A helical minibinder against a DUF5659 protein

A tryptophan, set in a strand just past an acidic loop, was the landmark of this site. Around it lay leucines, phenylalanines and a helix bearing both kinds of charge. The target was a DUF5659 domain-containing protein from unclassified Synechococcales, and the binder was an 85-residue minibinder.

Target sequence: MALSDEELLAYASAWGFRCEADALGIMEIYPPRDSEADWKMMQRGDRWVLFAHGEPQLNFYLDDVLKFLKQRRSA

Starting binder: MSEEEREVRDFWKFMLDFLADALSKAEEGKASKEEIDKWLRQLREMESTLKVRKRRASRKFRESYEDMLATLEIARRRLRRARAA

Folding the sequences together gives this model.
């Protein structure tokens, strides 16, 4: 059961999270536009990194990112 | 920065620093089952604290506590997986 980064981003977008590329083309996932949440996820190699308050804090496996987003999505 | 915003930021940093260290050790095979069990107990204590803080938080910061609880659940699952290996 392999989830690709492309599939992750499709789910994130469908669930209302903002998916953007930075200046270097690195993908980032942000809270929904109307959220006051203070995290983002940034693609780093084969992992995603959770940032809180602008500091990189914790590596997530791709399936961890999906589970986090599924838990935090709007109903 | 308000006092509440500082509390949220400080708990994020505390929790994530703890989780990053614990997960690194556990997933690299550098932790005993007993150490992982201790960390799982600490995660339960953090969960309890977060639930209490979420109840008293202003509406502006409740999402942050929910995000922290979601992160904690991911970490708990990863620690249990590492313990079972």
């Amino acid at each position: 059961m392999a989830l690709s980064d492309e599939e992750l981003l499709a789910y994130a977008s469908a669930w209302g999270f903002r998916c953007e590329a930075d200046a270097l083309g690195i993908m980032e996932i942000y809270p929904p536009r109307d959220s006051e949440a203070d995290w983002k996820m940034m693609q780093r190699g084969d992992r995603w990194v959770l940032f809180a308050h602008g500091e990189p804090q914790l590596n997530f496996y791709l399936d961890d990112v999906l589970k986090f987003l599924k838990q935090r999505r709007s109903a | 920065m308000s006092e509440e915003e500082r509390e949220v930021r400080d708990f994020w940093k505390f929790m994530l620093d703890f989780l990053a260290d614990a997960l690194s050790k556990a997933e690299e095979g550098k932790a005993s089952k007993e150490e992982i069990d201790k960390w799982l107990r600490q995660l339960r204590e953090m969960e309890s604290t977060l639930k209490v803080r979420k109840r008293r938080a202003s509406r502006k910061f409740r999402e942050s506590y929910e995000d922290m609880l979601a992160t904690l659940e991911i970490a708990r699952r990863r620690l249990r997986r590492a313990r079972a290996a």

Nothing was measured in a lab: every structure and every outcome was computed. The binder met the target with helices 1 and 3. Each design mutated the parent sequence, meaning the best binder up to that point, and was compared with it.

1. The bottom line on E27R was far poorer predicted binding. In helix 1, the binder's E27 had lain against the target's Y61 and hydrogen-bonded to it. With arginine there, the complex could not be modelled reliably. A carboxylate is a good acceptor for a tyrosine hydroxyl, and a longer, positive donor probably could not take its place. The parent sequence stayed.

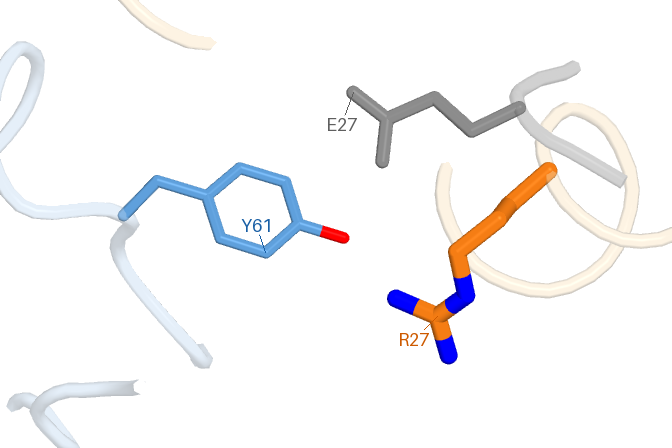
E27R near the target's Y61, with the old side chain gray, the new one orange and target residues blue. In every panel, a dashed line is a polar contact in that particular model; a bond that most other predictions lack is treated as absent in the text.

2. Introducing E45V/R77F sharply lowered predicted binding. Binder position 45, in helix 2, made no lasting contact either way. R77, in helix 3, had rested on the target's K67 despite their shared positive charge. Phenylalanine removed that repulsion but found no stable partner, and the binder docked differently. Neither mutation could be blamed alone, and both were dropped.

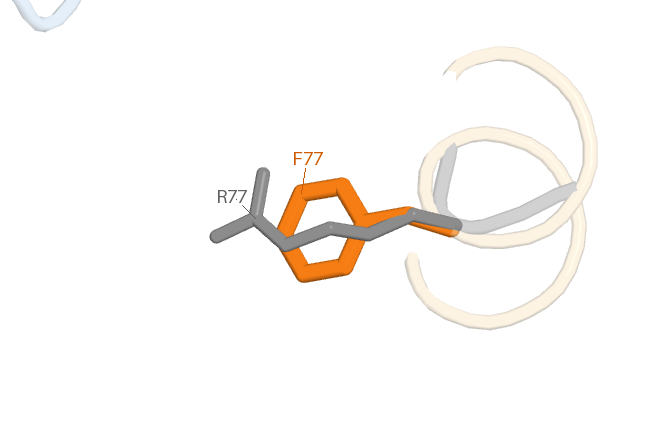
R77F, with the old binder overlaid on the new pose and no target residue near enough to draw.

3. E66D/D67E rendered the binder much less potent in the prediction. Both helix 3 acids had formed salt bridges with the target's R72, and the binder's D67 had also hydrogen-bonded to the target's W39 and pressed against F68. The mutations preserved charge, shortening one side chain and lengthening the other, yet no trustworthy pose emerged. Reach seemed to matter at one or both positions. The pair was discarded.

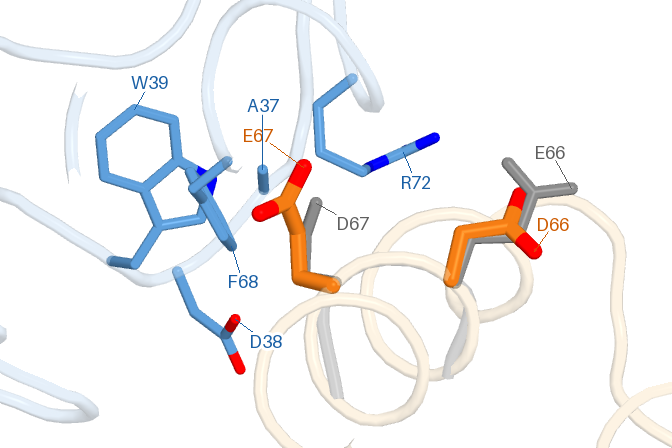
E66D/D67E overlaid on the earlier pose, among the target's D38, W39, F68 and R72.

4. Think of A20V/I74V as a predicted downgrade. The binder's A20, in helix 1, had only grazed the target, whereas valine settled against the target's L58. In helix 3, V74 kept the target's F60 and D64 but exchanged K67 for F68. The binder's R77 and R81 even gained salt bridges to the target's D64 and D63. These contacts did not explain the decline, and the parent sequence stood.

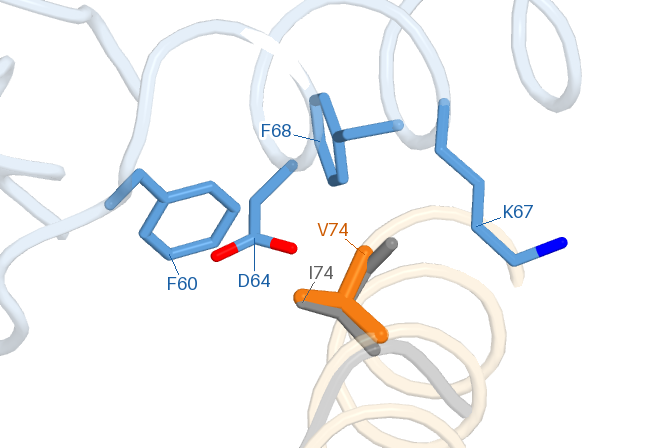
I74V beside the target's F60, D64, K67 and F68.

5. The A70S variant looked, in the model, like a far worse binder than its parent. The binder's A70, in helix 3, had nestled against the target's F68, Q71 and R72. Serine added only a hydroxyl, but the docking became uncertain. The likely cost was a polar group buried beside an aromatic ring, perhaps along with a weaker helix. Alanine was retained.

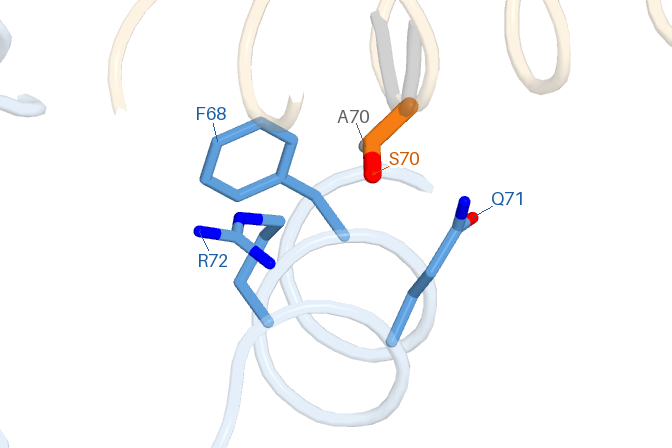
A70S overlaid on the earlier pose, facing the target's F68, Q71 and R72.

6. For E27V/R78Y, the bottom line was much poorer predicted binding. The binder's R78, in helix 3, had hydrogen-bonded to the backbone of the target's N59, leaned on Y61 and paired with D64. Tyrosine could not supply that charge, and valine at 27 could not hydrogen-bond to the target's Y61. Either loss might explain why no dependable pose was found. Both mutations were set aside.

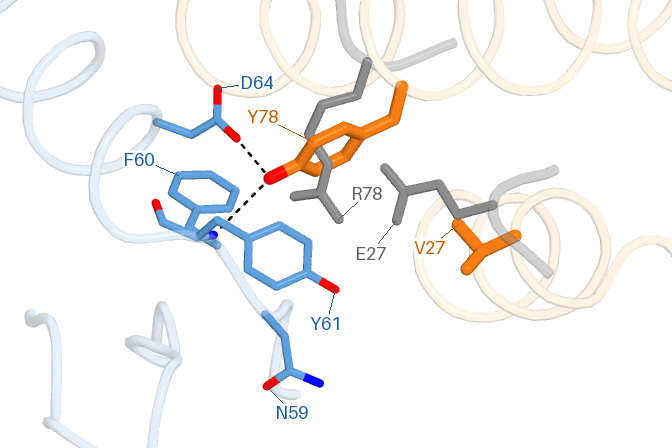
E27V/R78Y around the target's N59, F60, Y61 and D64.

7. Introducing R9S/A70H/E73D was predicted to cut binding severely, and it left the pose unresolved. The binder's R9, in helix 1, had lain on the target's H53, while E73, in helix 3, had only brushed the target's Q71. Histidine put a polar ring where A70 had met the target's F68. That was a plausible culprit, though the three effects could not be separated. None was kept.

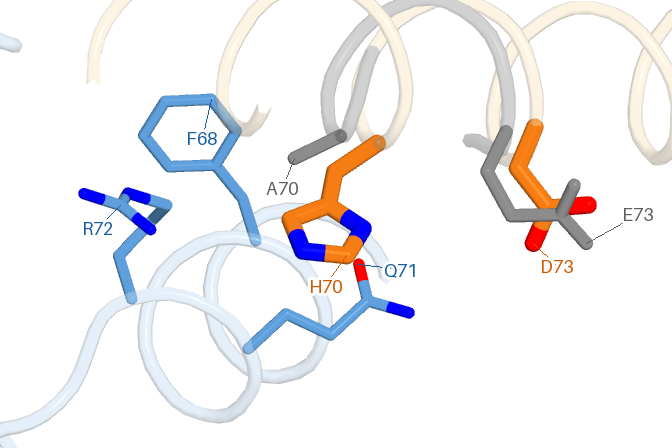
A70H/E73D near the target's F68, Q71 and R72.

8. A70V rendered the binder more potent, by prediction. Valine touched the same target residues as alanine: F68, Q71 and R72. Its extra methyl groups presumably filled the space more snugly. Set beside serine, this suggested that the spot preferred a compact, nonpolar side chain. A70V entered the parent sequence.

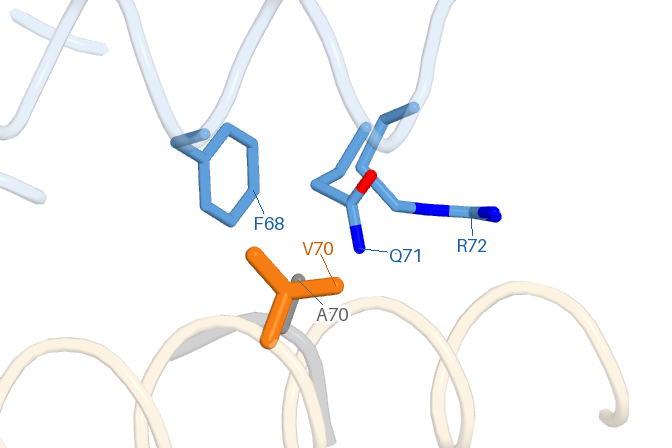
A70V against the target's F68, Q71 and R72.

9. S64V amounted to a downgrade in modelled binding. The binder's S64, in helix 3, had hydrogen-bonded to D38 in the target's acidic loop, and valine held no consistent contact. The binder's E63 gained a bond to the backbone of the target's E36, but binder residues L16 and D67 stopped packing on the target's L50 and R72. The hydroxyl apparently suited this polar edge, and serine stayed.

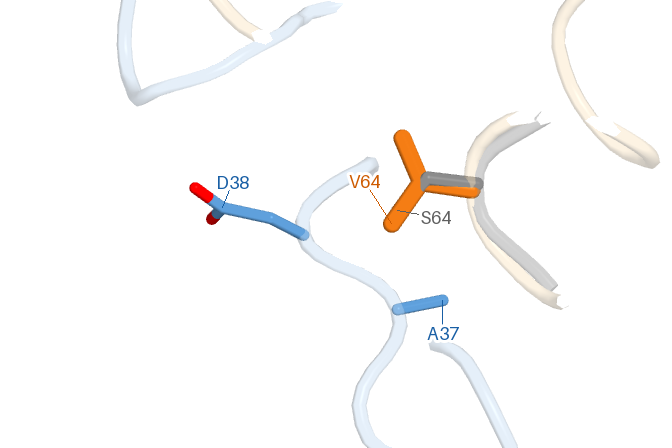
S64V next to the target's A37 and D38.

10. The A20L/E63D/R81L variant looked far weaker than its parent in the prediction. Leucine at binder position 20 merely skimmed the target's Q57 and L58, as alanine had. In helix 3, D63 traded a hydrogen bond to the target's S35 for a salt bridge with R72, and L81 lost arginine's faint touch on the target's Y61. The binder's E27 also let go of Y61, which may have been the costly part. The set was rejected.

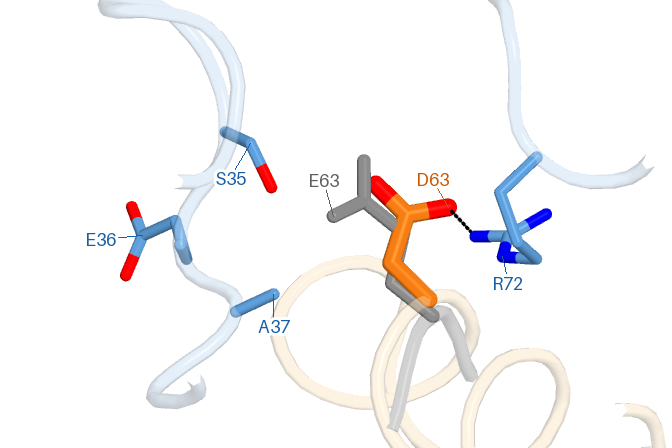
E63D with the target's S35, E36, A37 and R72.

11. The bottom line on E27A/K60E/V70E was a steep fall in predicted binding, with no credible pose. Alanine removed the binder's hydrogen bond to the target's Y61. K60, in helix 3, had rested on the target's E36, so glutamate there would set acid against acid. E70 brought a charge up to the target's F68. Any of these could have hurt, and the parent sequence was unchanged.

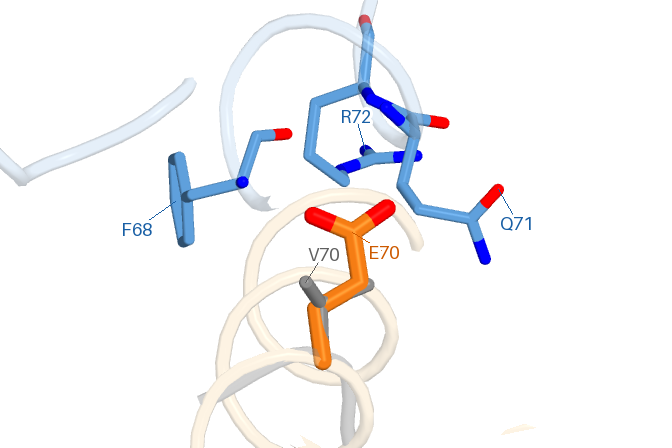
V70E overlaid on the earlier pose, beside the target's F68, Q71 and R72.

12. Introducing W12M/R62H/T71I raised predicted binding. The binder's W12, in helix 1, had hydrogen-bonded to the target's D38 and covered L50, A52 and H53, while methionine kept only A52. Binder position 62 stayed out of contact. In helix 3, T71 had touched the target's F60, and isoleucine reached L50 and F68 instead. The binder's E73 gained a salt bridge to the target's K67, though the binder's K60 and D67 lost some packing. A better hydrophobic fit at 71 was a reasonable but untested explanation. All three mutations were carried forward.

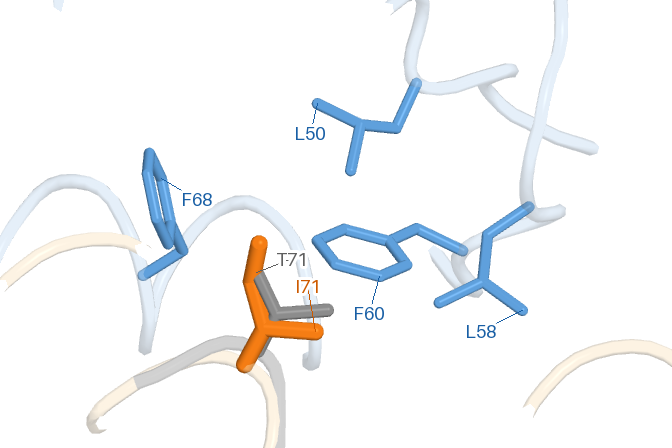
T71I among the target's L50, L58, F60 and F68.

13. R78N left the binder far less potent in the model, and its placement became unreliable. Asparagine can donate hydrogen bonds, but it is short and neutral. It probably could not span the target's N59 backbone, Y61 and D64 as arginine had. This time the mutation stood alone, so the loss belonged to position 78. Arginine remained.

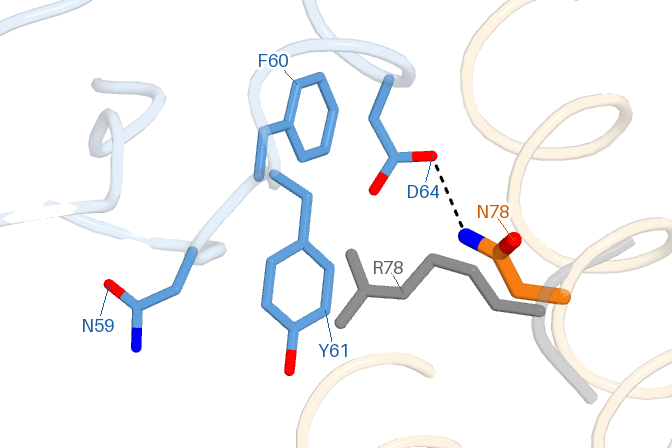
R78N near the target's N59, F60, Y61 and D64.

14. Think of K13D/R77E as neutral for predicted binding. Binder position 13, in helix 1, only grazed the target before and after. E77 turned a glancing contact with the target's K67 into a salt bridge, and the binder's E66 gained one with the target's R72. Exposed ion pairs compete with water, which may be why nothing was gained overall. The parent sequence was retained.

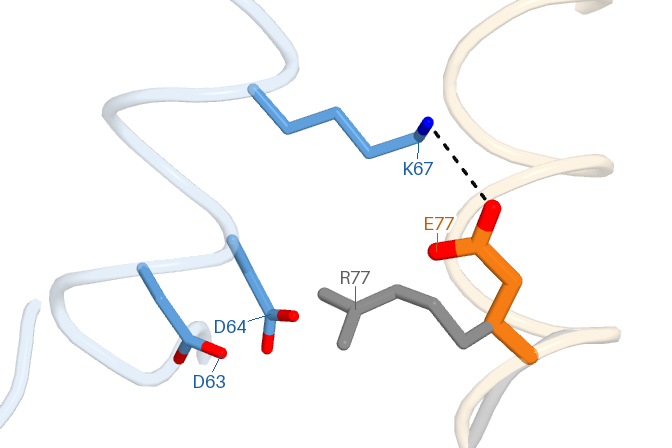
R77E with the target's D63, D64 and K67.

15. The L19I/E63D variant looked like a better binder than its parent, as modelled. In helix 1, isoleucine sat on the target's L58 just as leucine had. The binder's D63 gave up a bond to the target's E36 backbone but added a salt bridge to R72, and unlike in design 10 it kept its hydrogen bond to S35. The binder's K60 returned to the target's E36, while E27 and I71 shed some packing. E63D had now appeared in both a loss and a gain, so it could not claim the credit alone. Both mutations joined the parent sequence.

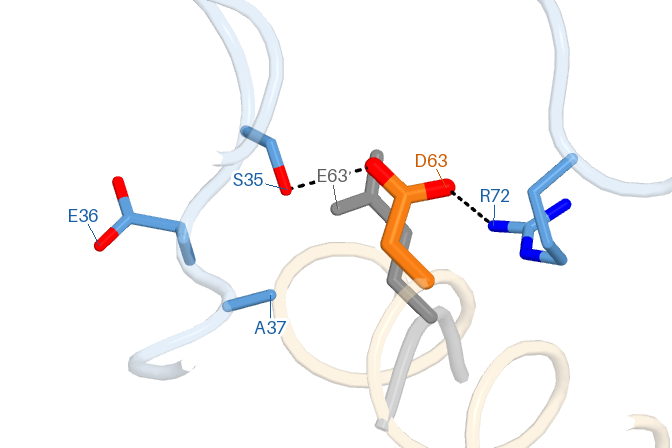
E63D alongside the target's S35, E36, A37 and R72.

16. The bottom line on R78M was far poorer computed binding. Methionine lay against the target's F60 and D64 but lost arginine's backbone bond, salt bridge and contact with Y61. The binder's R81 took over the bridge to the target's D64, yet its D17 and E27 lost hydrogen bonds to the target's Q57 and Y61. Length alone was apparently not enough without arginine's charged, hydrogen-bonding tip. The mutation was dropped.

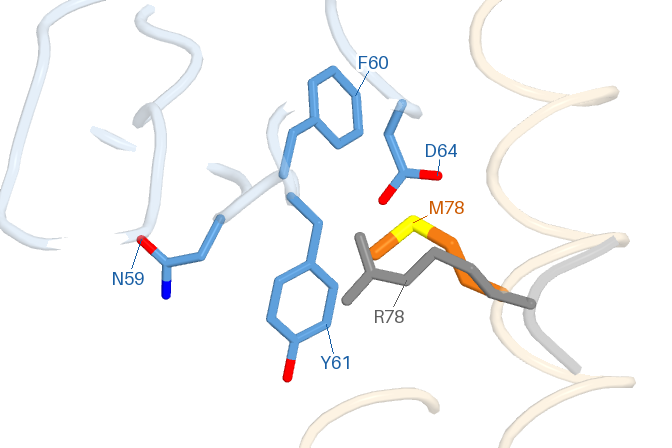
R78M facing the target's N59, F60, Y61 and D64.

The best binder was design 15, which carried W12M/L19I/R62H/E63D/A70V/T71I. It had a confidently modelled interface and was predicted to bind far better than the starting sequence.

Final binder: MSEEEREVRDFMKFMLDFIADALSKAEEGKASKEEIDKWLRQLREMESTLKVRKRRASRKFHDSYEDMLVILEIARRRLRRARAA

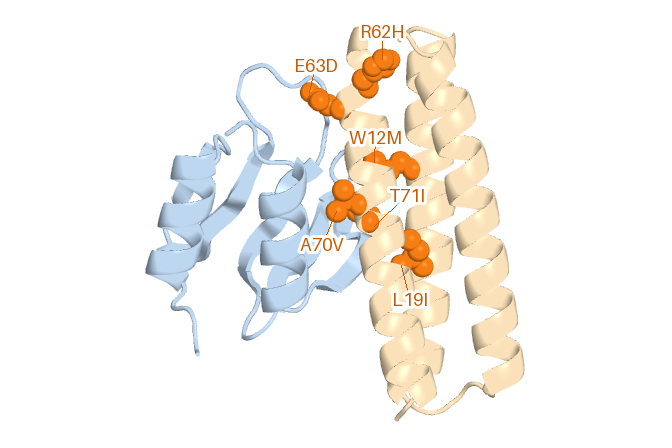
The final complex, with the target pale blue, the binder pale orange and the mutated side chains as orange spheres.

The predictions favored a hydrophobic center with well-placed polar groups around it. At the center, binder position 70 did best with valine against the target's F68, flanked by isoleucines at 71 and 74. Nonpolar side chains at binder positions 12, 16 and 19 covered the target's A52, L50 and L58. On one side, the predictions favored arginine at 78 for the target's N59 backbone and D64, and glutamate at 27 for its Y61. On the other, the binder's D63, E66 and D67 gathered around the target's R72, with D67 also bonding to W39, and serine was preferred over valine at binder position 64. The changes to avoid were polar side chains at 70, replacements for E27 or R78, and swapping the acids at 66 and 67. Extra salt bridges at the rim were no guarantee of better predicted binding.